The target is the human mitochondrial glycine cleavage system H protein, the lipoyl-bearing carrier in glycine breakdown. Its site combines helices, strands and loops, and the binder is a 115-residue nanobody.

Target sequence: SVRKFTEKHEWVTTENGIGTVGISNFAQEALGDVVYCSLPEVGTKLNKQDEFGALESVKAASELYSPLSGEVTEINEALAENPGLVNKSCYEDGWLIKMTLSNPSELDELMSEEAYEKYIKSIEE

Starting nanobody: QLQLVESGGGLVQAGGSMRLSCAASRNFSTYVMGWHRQAPGKQRELVAKIILGRTRYADSVKGRFTISRDNTKNTVYLQMNSLKVEDTAVYYCAARDIFRLENYWGQGTQVTVSS

A model of the two together, with the target as the first chain:
């Protein structure tokens, strides 16, 4: 489905009631080459904006915040051995977690791709 | 915890130039770095900001001031040319973490422009 974004640069897409979450191209570019991903256990319950993990690069680290409320159903296990997927394929193979949506109306509070591009431009302007 | 230390302020004649420096305690690639200023009796205002090589300036300083960075020294600069008396202010280095959305401030450095 359509990708939605947070102010903290997470994205989410939804399919059949399951959200897939990652970080935006702007965020992975700012962070640099990711060398480690700290992700939650399957079954973790999250509220919208809860910290759920962290990404570490050679240069920096960032915390990860849930775009929605729900329960983690899957983590991207490829990132354990290939964390650079976050950089190379941030919108595809570099996804982080999958989660249920305990409150689907929260999607309406997130930015569209167009709104997010304007948001990124405003950081620069 | 990011710490910011400004230097380079002082007294300068109108029409002159001055360069401010801001040393950060660690890499700042994930921060929007900037300079703000506060003149006596006025509110603090944005002067310039930079992230990933992209810059923005307040209208009052465009063409006269340049923000730049040296990532190897974790330092941000503000080059101020064609200084005016109204540029007199305390200049603050600021950083905003793009992920946590938290702000960090330096202690400020005084710039005084005499006519």
């Amino acid at each position: 489905s359509v990708r939605k974004f947070t102010e903290k640069h997470e994205w989410v897409t939804t399919e059949n009631g399951i959200g897939t979450v990652g970080i935006s191209n702007f965020a992975q570019e700012a962070l640099g080459d990711v060398v480690y991903c700290s992700l939650p256990e399957v079954g973790t319950k999250l509220n919208k904006q809860d910290e759920f993990g962290a990404l570490e690069s050679v240069k920096a680290a960032s915390e990860l915040y849930s775009p929605l409320s729900g329960e983690v159903t899957e983590i991207n296990e490829a990132l354990a051995e290939n964390p650079g997927l976050v950089n190379k394929s941030c919108y595809e193979d570099g996804w982080l977690i999958k989660m249920t949506l305990s409150n689907p109306s929260e999607l309406d509070e997130l930015m569209s791709e167009e709104a997010y591009e304007k948001y990124i431009k405003s950081i620069e302007e | 915890q990011l710490q910011l230390v400004e230097s380079g302020g002082g007294l300068v004649q109108a029409g002159g130039s001055m360069r401010l420096s801001c040393a950060a305690s660690r890499n700042f690639s994930t921060y929007v770095m900037g300079w703000h200023r506060q003149a006596p009796g006025k509110q603090r205002e944005l002067v310039a900001k930079i992230i990933l090589g992209r810059t923005r300036y307040a209208d009052s300083v465009k063409g006269r001031f340049t923000i730049s960075r040296d990532n190897t020294k974790n330092t941000v600069y503000l080059q101020m040319n064609s200084l005016k008396v109204e540029d007199t202010a305390v200049y603050y280095c600021a950083a905003r973490d793009i992920f946590r959305l938290e702000n960090y401030w330096g202690q400020g450095t005084q710039v005084t422009v005499s006519s």

On the target, Phe26, Ala27, Ala30, Leu31 and Ile123 offer nonpolar surface, alongside His9, Lys59 and the acidic Glu63, Glu124 and Glu125. Numbering runs sequentially along each chain and follows no antibody scheme. All structures and outcomes here are computed, and none has been confirmed by experiment. Each mutant is made from the working design, the best so far, and only improvements carry forward.

## Arg56 to Asn

Binder Arg56, in CDR2, rests against target Glu124 and Glu125 and hydrogen-bonds to the latter's backbone. Replacing it with Asn yields a binder predicted to grip about as firmly as the start, which remains the working design. Asn56 only touches Glu125, but binder Lys49 picks up a bond to that backbone, which may compensate.

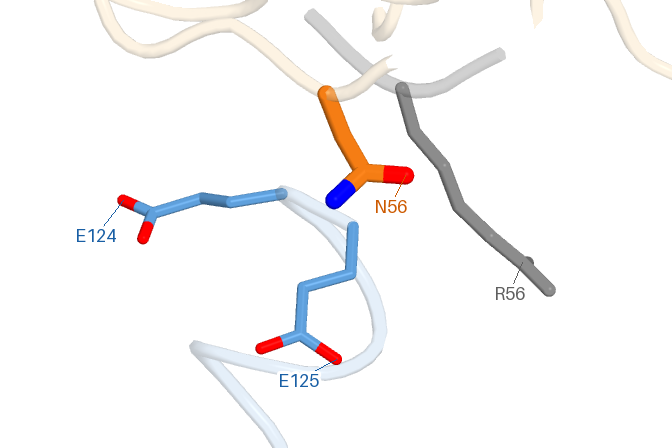
Arg56 to Asn near target Glu124 and Glu125, with the old side chain gray, the new one orange and target residues blue. Dashes in these pictures mark polar contacts in a single prediction; some don't hold up in repeat predictions, and the text doesn't count them.

## Val32 to Met

Binder Val32, in CDR1, just grazes target Ile123. Applied here, a Met replacement is predicted to be severely detrimental to binding. The mutant has no reliable bound structure to inspect, but the longer side chain may not fit the space.

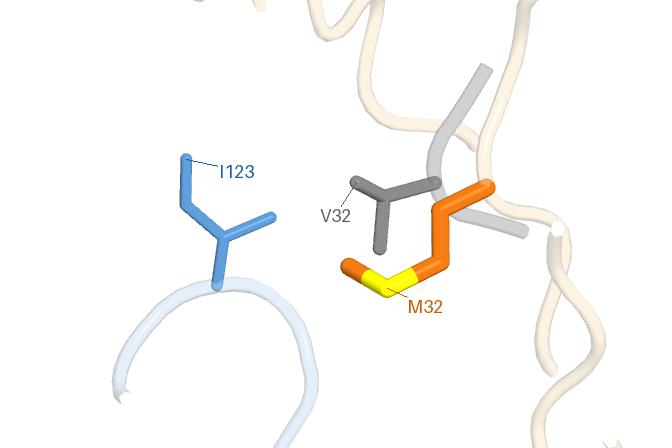
Val32 to Met beside target Ile123.

## Ser29 to Asn

Binder Ser29, in CDR1, hydrogen-bonds to the backbone of target Ala30. If we introduce Asn, we see tighter predicted binding, and this mutant becomes the working design. Asn29 makes the same bond, while binder Arg56 loses its bond to target Glu125, so the contacts do not explain the gain.

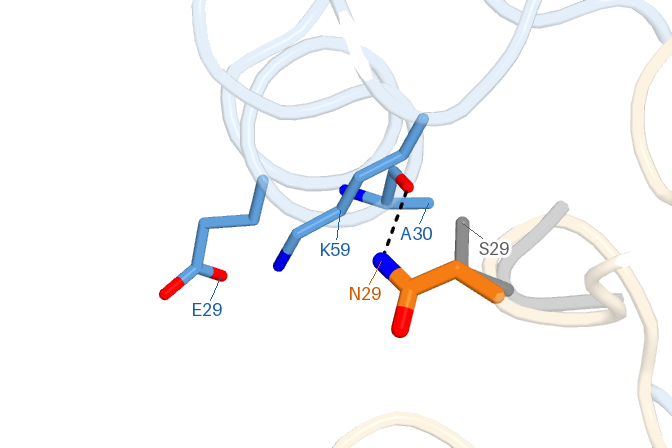
Ser29 to Asn with target Glu29, Ala30 and Lys59.

## Asn27 to Trp

Binder Asn27, in CDR1, lightly brushes target Lys59. In this mutant, Trp leaves the modelled binder about as sticky as the working design. The ring lies against target Leu31, Lys59 and Ala60, but binder Asn29 loses its backbone bond and binder Phe99 leaves target His9. Gains and losses may cancel.

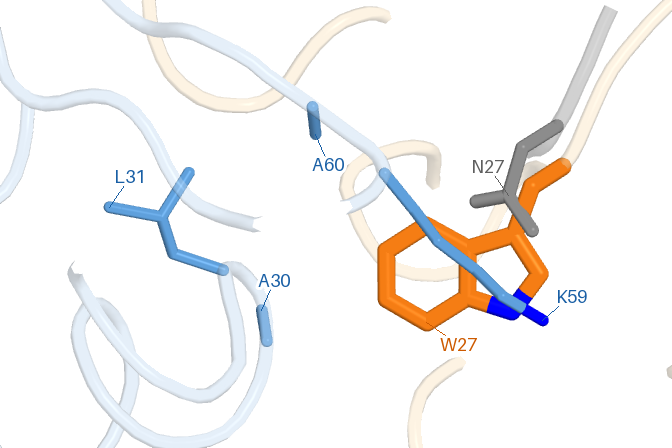
Asn27 to Trp with target Leu31, Lys59 and Ala60.

## Asn29 to Ala

Binder Asn29 bonds to the backbone of target Ala30. Replacing it with Ala yields a binder expected to grip far less firmly than the working design. No dependable pose emerges. A methyl group cannot hydrogen-bond, which suggests that a side-chain donor helps seat CDR1.

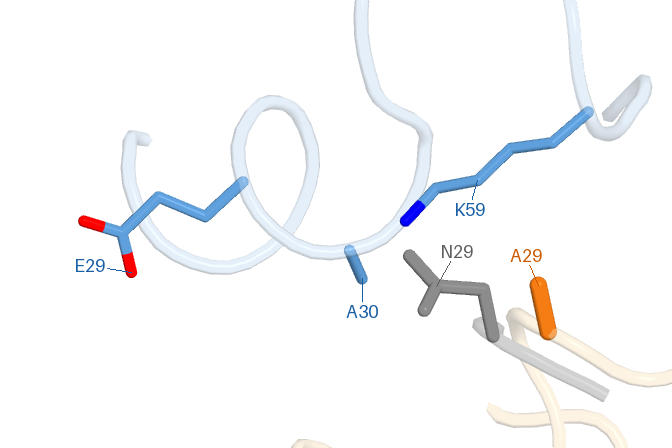
Asn29 to Ala near target Glu29, Ala30 and Lys59.

## Asn29 to Gln

Gln lengthens binder Asn29, the partner of the target's Ala30 backbone, by one methylene. This replacement is predicted to be roughly neutral for binding. The bond survives, although binder Thr30 slips off target Ala30 and binder Ile51 off target Phe26. Keeping the amide probably makes the extra length tolerable.

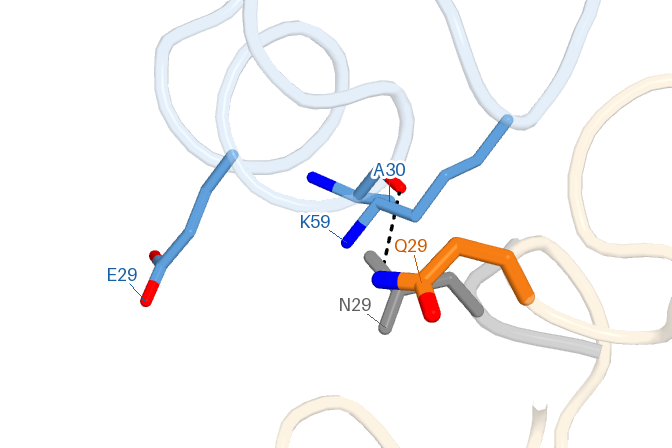
Asn29 to Gln beside target Glu29, Ala30 and Lys59.

## Val32 to Leu

In the working design, binder Val32 sits against target Ile123. If we introduce Leu, the prediction is looser binding. Leu32 still meets Ile123, so the contacts offer no explanation. Taken with Met, the result suggests that this position prefers a compact side chain to a longer one.

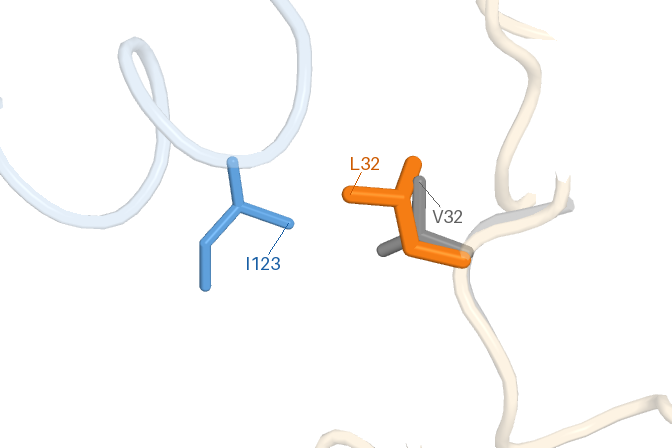
Val32 to Leu next to target Ile123.

## Thr30 to Ala

Binder Thr30, in CDR1, nestles against target Ala30 and Leu31. Here Ala renders the binder much less sticky in the prediction. The complex cannot be placed with confidence. Trimming the branched side chain to a methyl plausibly removes needed packing against the target helix.

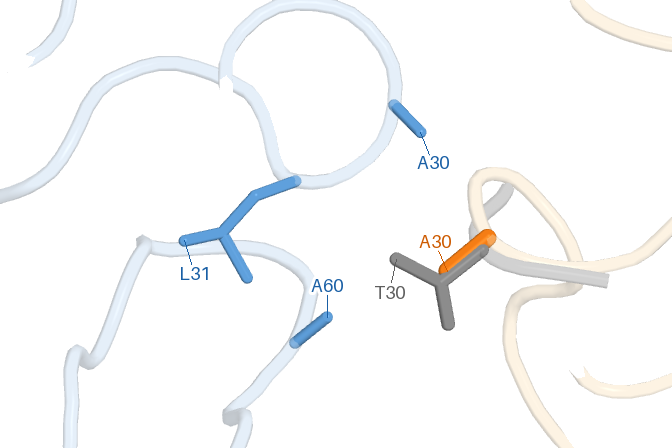
Thr30 to Ala with target Ala30, Leu31 and Ala60.

## Asn27 to Gln

Binder Asn27 has only a glancing contact with target Lys59. Gln yields a binder computed to hold about as firmly as the working design. It bonds to the backbone of target Lys59 and touches both that residue and Ala60. As with Trp27, binder Asn29 loses its bond, so CDR1 may be trading one attachment for another.

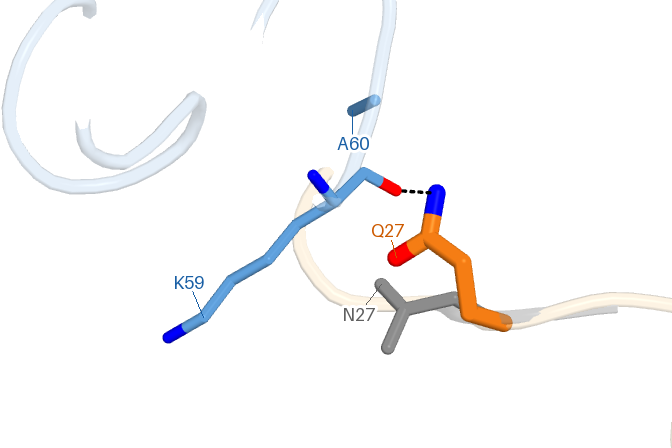
Asn27 to Gln beside target Lys59 and Ala60.

## Thr30 to Val

Binder Thr30 contacts target Ala30 and Leu31, and Val swaps its hydroxyl for a methyl. Applied to the working design, the replacement is predicted to be about neutral. Val30 keeps both contacts. The two residues share a small beta-branched shape, which seems to matter more than the hydroxyl.

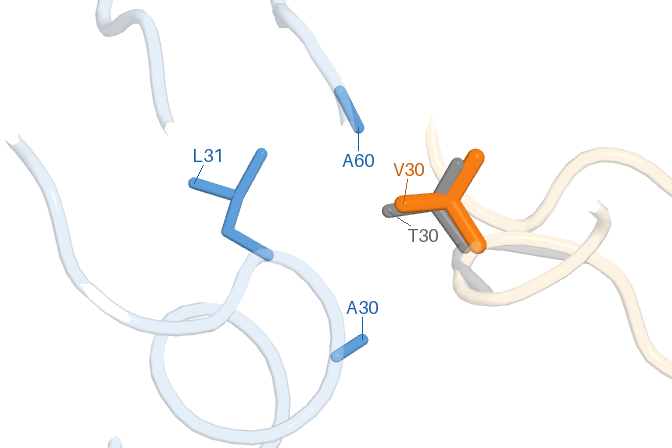
Thr30 to Val near target Ala30, Leu31 and Ala60.

## Thr30 to Trp

This mutant puts an indole where binder Thr30 meets target Ala30 and Leu31. With Trp introduced, we see far looser modelled binding. No trustworthy bound arrangement is found, and the likely reason is that the double ring has no room so close to the helix.

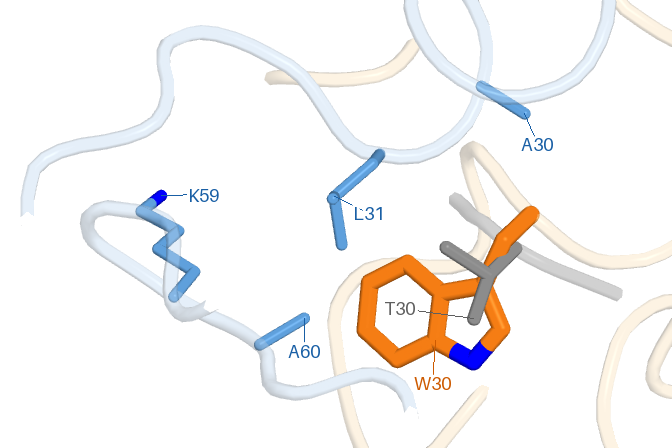
Thr30 to Trp with target Ala30, Leu31, Lys59 and Ala60.

## Asn29 to Trp

Binder Asn29 offers a small amide to the backbone of target Ala30. Trp in its place is predicted to render the binder less sticky. Trp29 retains the bond and reaches target Lys59, but binder Thr30 loses both target Ala30 and Leu31. The bulky ring may lever its neighbor off the helix.

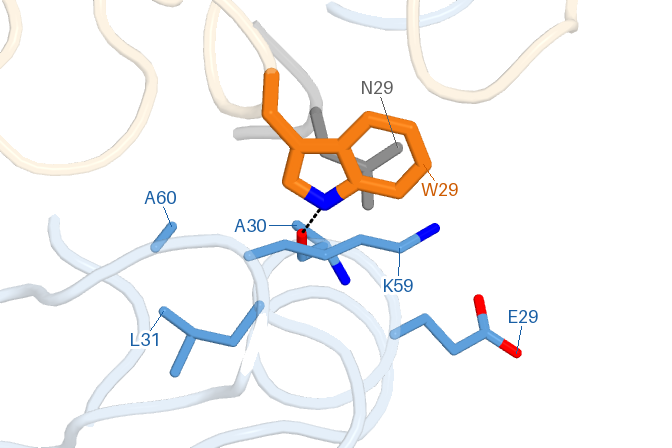
Asn29 to Trp near target Ala30, Leu31 and Lys59.

## Thr30 to Leu

Binder Thr30 lies on the nonpolar target pair Ala30 and Leu31. Leu yields a binder whose computed grip is far weaker than the working design's. There is no credible pose to examine. Since Val is tolerated, the trouble is probably Leu's length and more distant branch point, not its hydrophobicity.

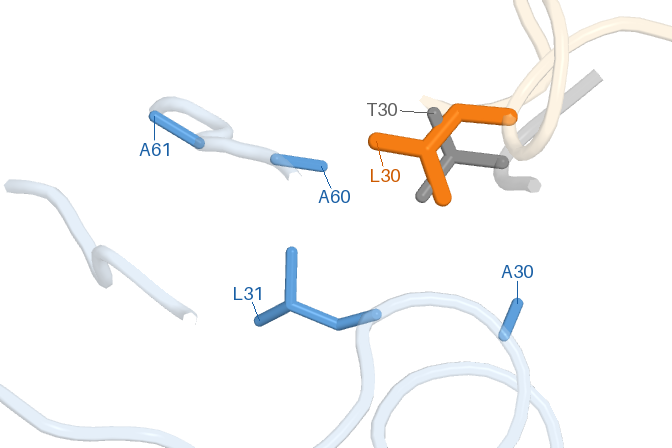
Thr30 to Leu with target Ala30, Leu31, Ala60 and Ala61.

## Thr30 to Phe

Phe brings a flat ring to the spot where binder Thr30 touches target Ala30 and Leu31. This replacement is predicted to be strongly detrimental to binding. The binder's placement is again uncertain, consistent with a space too tight for large side chains.

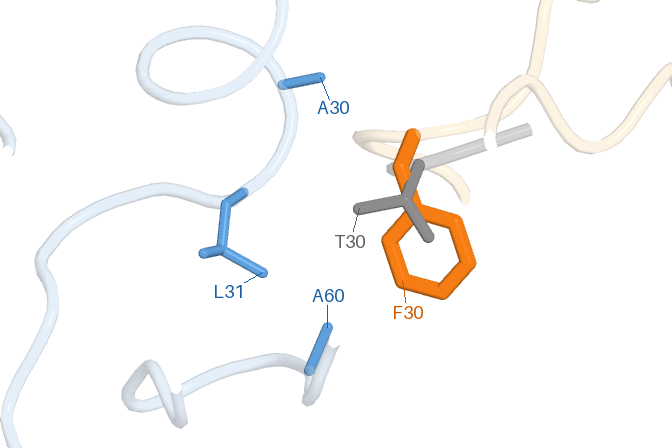
Thr30 to Phe beside target Ala30, Leu31 and Ala60.

## Ala94 to Asn

Binder Ala94, at the base of CDR3, has no consistent contact with the target. If we introduce Asn, looser binding is expected. Asn94 makes no lasting contact either, but binder Asn29 loses its bond to target Ala30, while binder Arg56 gains a salt bridge to target Glu125. The effect is presumably indirect, perhaps through altered loop support.

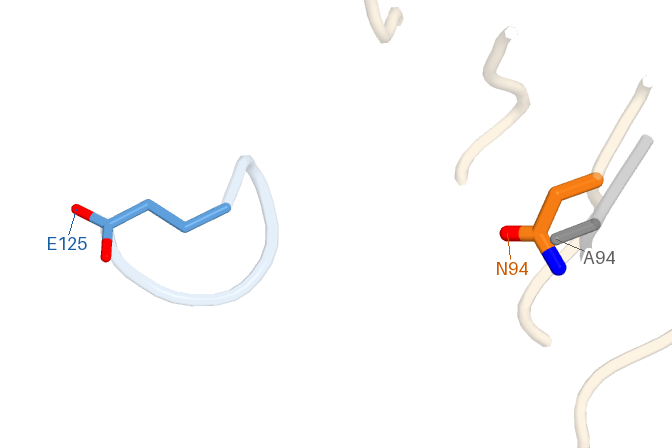
Ala94 to Asn, shown with target Glu125.

## Arg54 to Lys

Binder Arg54, in CDR2, pairs with target Glu124 in the starting complex but has no stable partner in the working design. Lys renders the modelled binder stickier, and it joins Asn29 in the working design. Lys54 lies against Glu124 and forms a salt bridge with it. The charge is unchanged, so the shorter side chain may simply position it better.

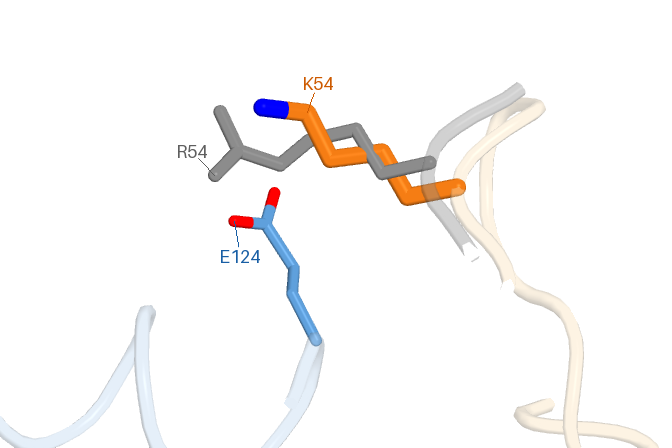
Arg54 to Lys next to target Glu124.

## Arg56 to Asn, with Asn29 and Lys54

Binder Arg56 now touches only target Glu125. Asn yields a binder predicted to grip slightly more firmly, and the replacement is carried forward. Asn56 keeps the same contact, leaving the small gain unexplained. The same replacement is neutral in the starting design, where Arg56 has more to lose, so its value appears to depend on context.

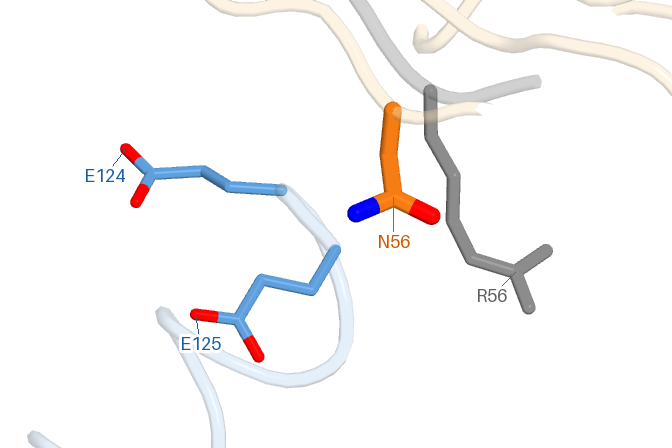
Arg56 to Asn beside target Glu124 and Glu125.

## Leu52 to Met

Binder Leu52, in CDR2, covers target Phe26, Glu29 and Ala30. Applied to this binder, Met is predicted to be detrimental to binding. It reaches the same residues, although binder Ile98 no longer leans on target His9. Branched Leu may fit the helix face more snugly than flexible Met.

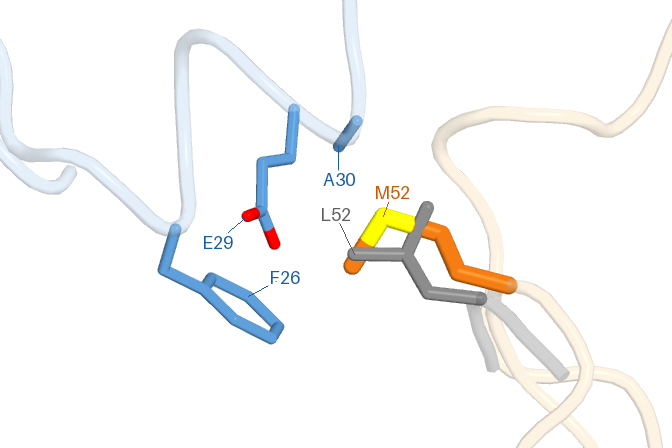
Leu52 to Met with target Phe26, Glu29 and Ala30.

## Ile98 to Val

Binder Ile98, in CDR3, presses on target His9 and Phe26, and its backbone hydrogen-bonds to His9. If we introduce Val, computed binding is looser. Val98 keeps the bond and the Phe26 contact but gives up the packing against His9, suggesting that Ile's extra carbon fills useful space.

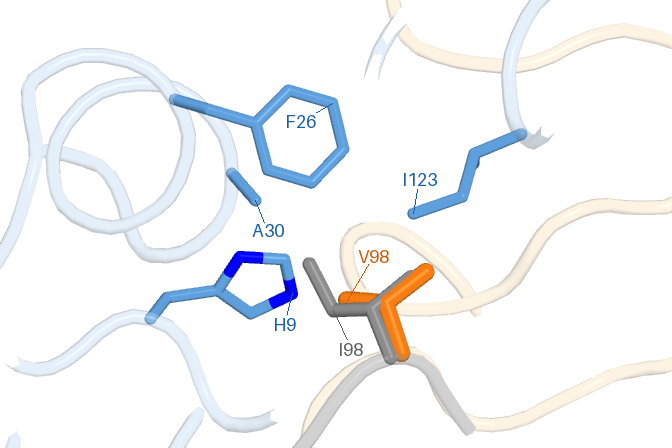
Ile98 to Val near target His9, Phe26, Ala30 and Ile123.

## The overall best design

The best design carries Ser29 to Asn, Arg54 to Lys and Arg56 to Asn. It is predicted to bind far better than the start, with moderate confidence in the modelled interface.

Final nanobody: QLQLVESGGGLVQAGGSMRLSCAASRNFNTYVMGWHRQAPGKQRELVAKIILGKTNYADSVKGRFTISRDNTKNTVYLQMNSLKVEDTAVYYCAARDIFRLENYWGQGTQVTVSS

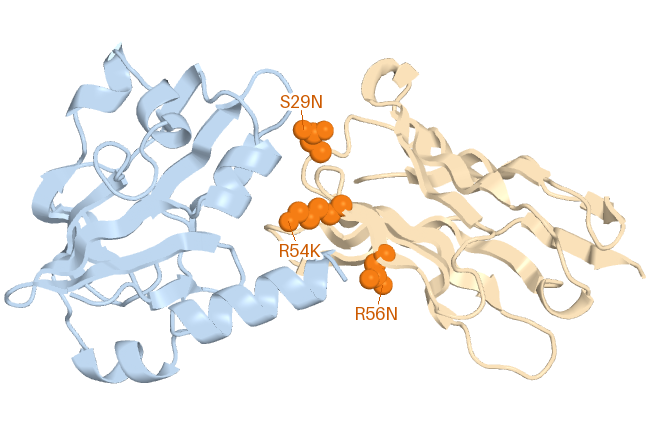
The whole final complex, with the target pale blue, the binder pale orange and side chains that differ from the start as orange spheres.

The predictions favor closely fitted side chains against the target helix from Phe26 to Leu31. On the binder, that means Thr or Val at 30, Leu over Met at 52, and Ile over Val at 98, which also reaches target His9. Binder position 29 does best with an amide, Asn or Gln, although its bond to target Ala30 is not among the final design's contacts.

At the target's acidic tail, the predictions favor binder Lys54 opposite Glu124 and, slightly, Asn56 opposite Glu125, while binder Lys49 bonds to the tail's backbone. Binder Ile51, Phe99 and Leu101 add packing, and Arg100 pairs with target Glu63, but these residues and Lys49 are not varied, so their preferences remain open.

Extra contact from binder position 27 brings no predicted benefit. The replacements to avoid on the binder are Ala or Trp at 29, Ala or large residues at 30, longer side chains than Val at 32, and Asn at 94.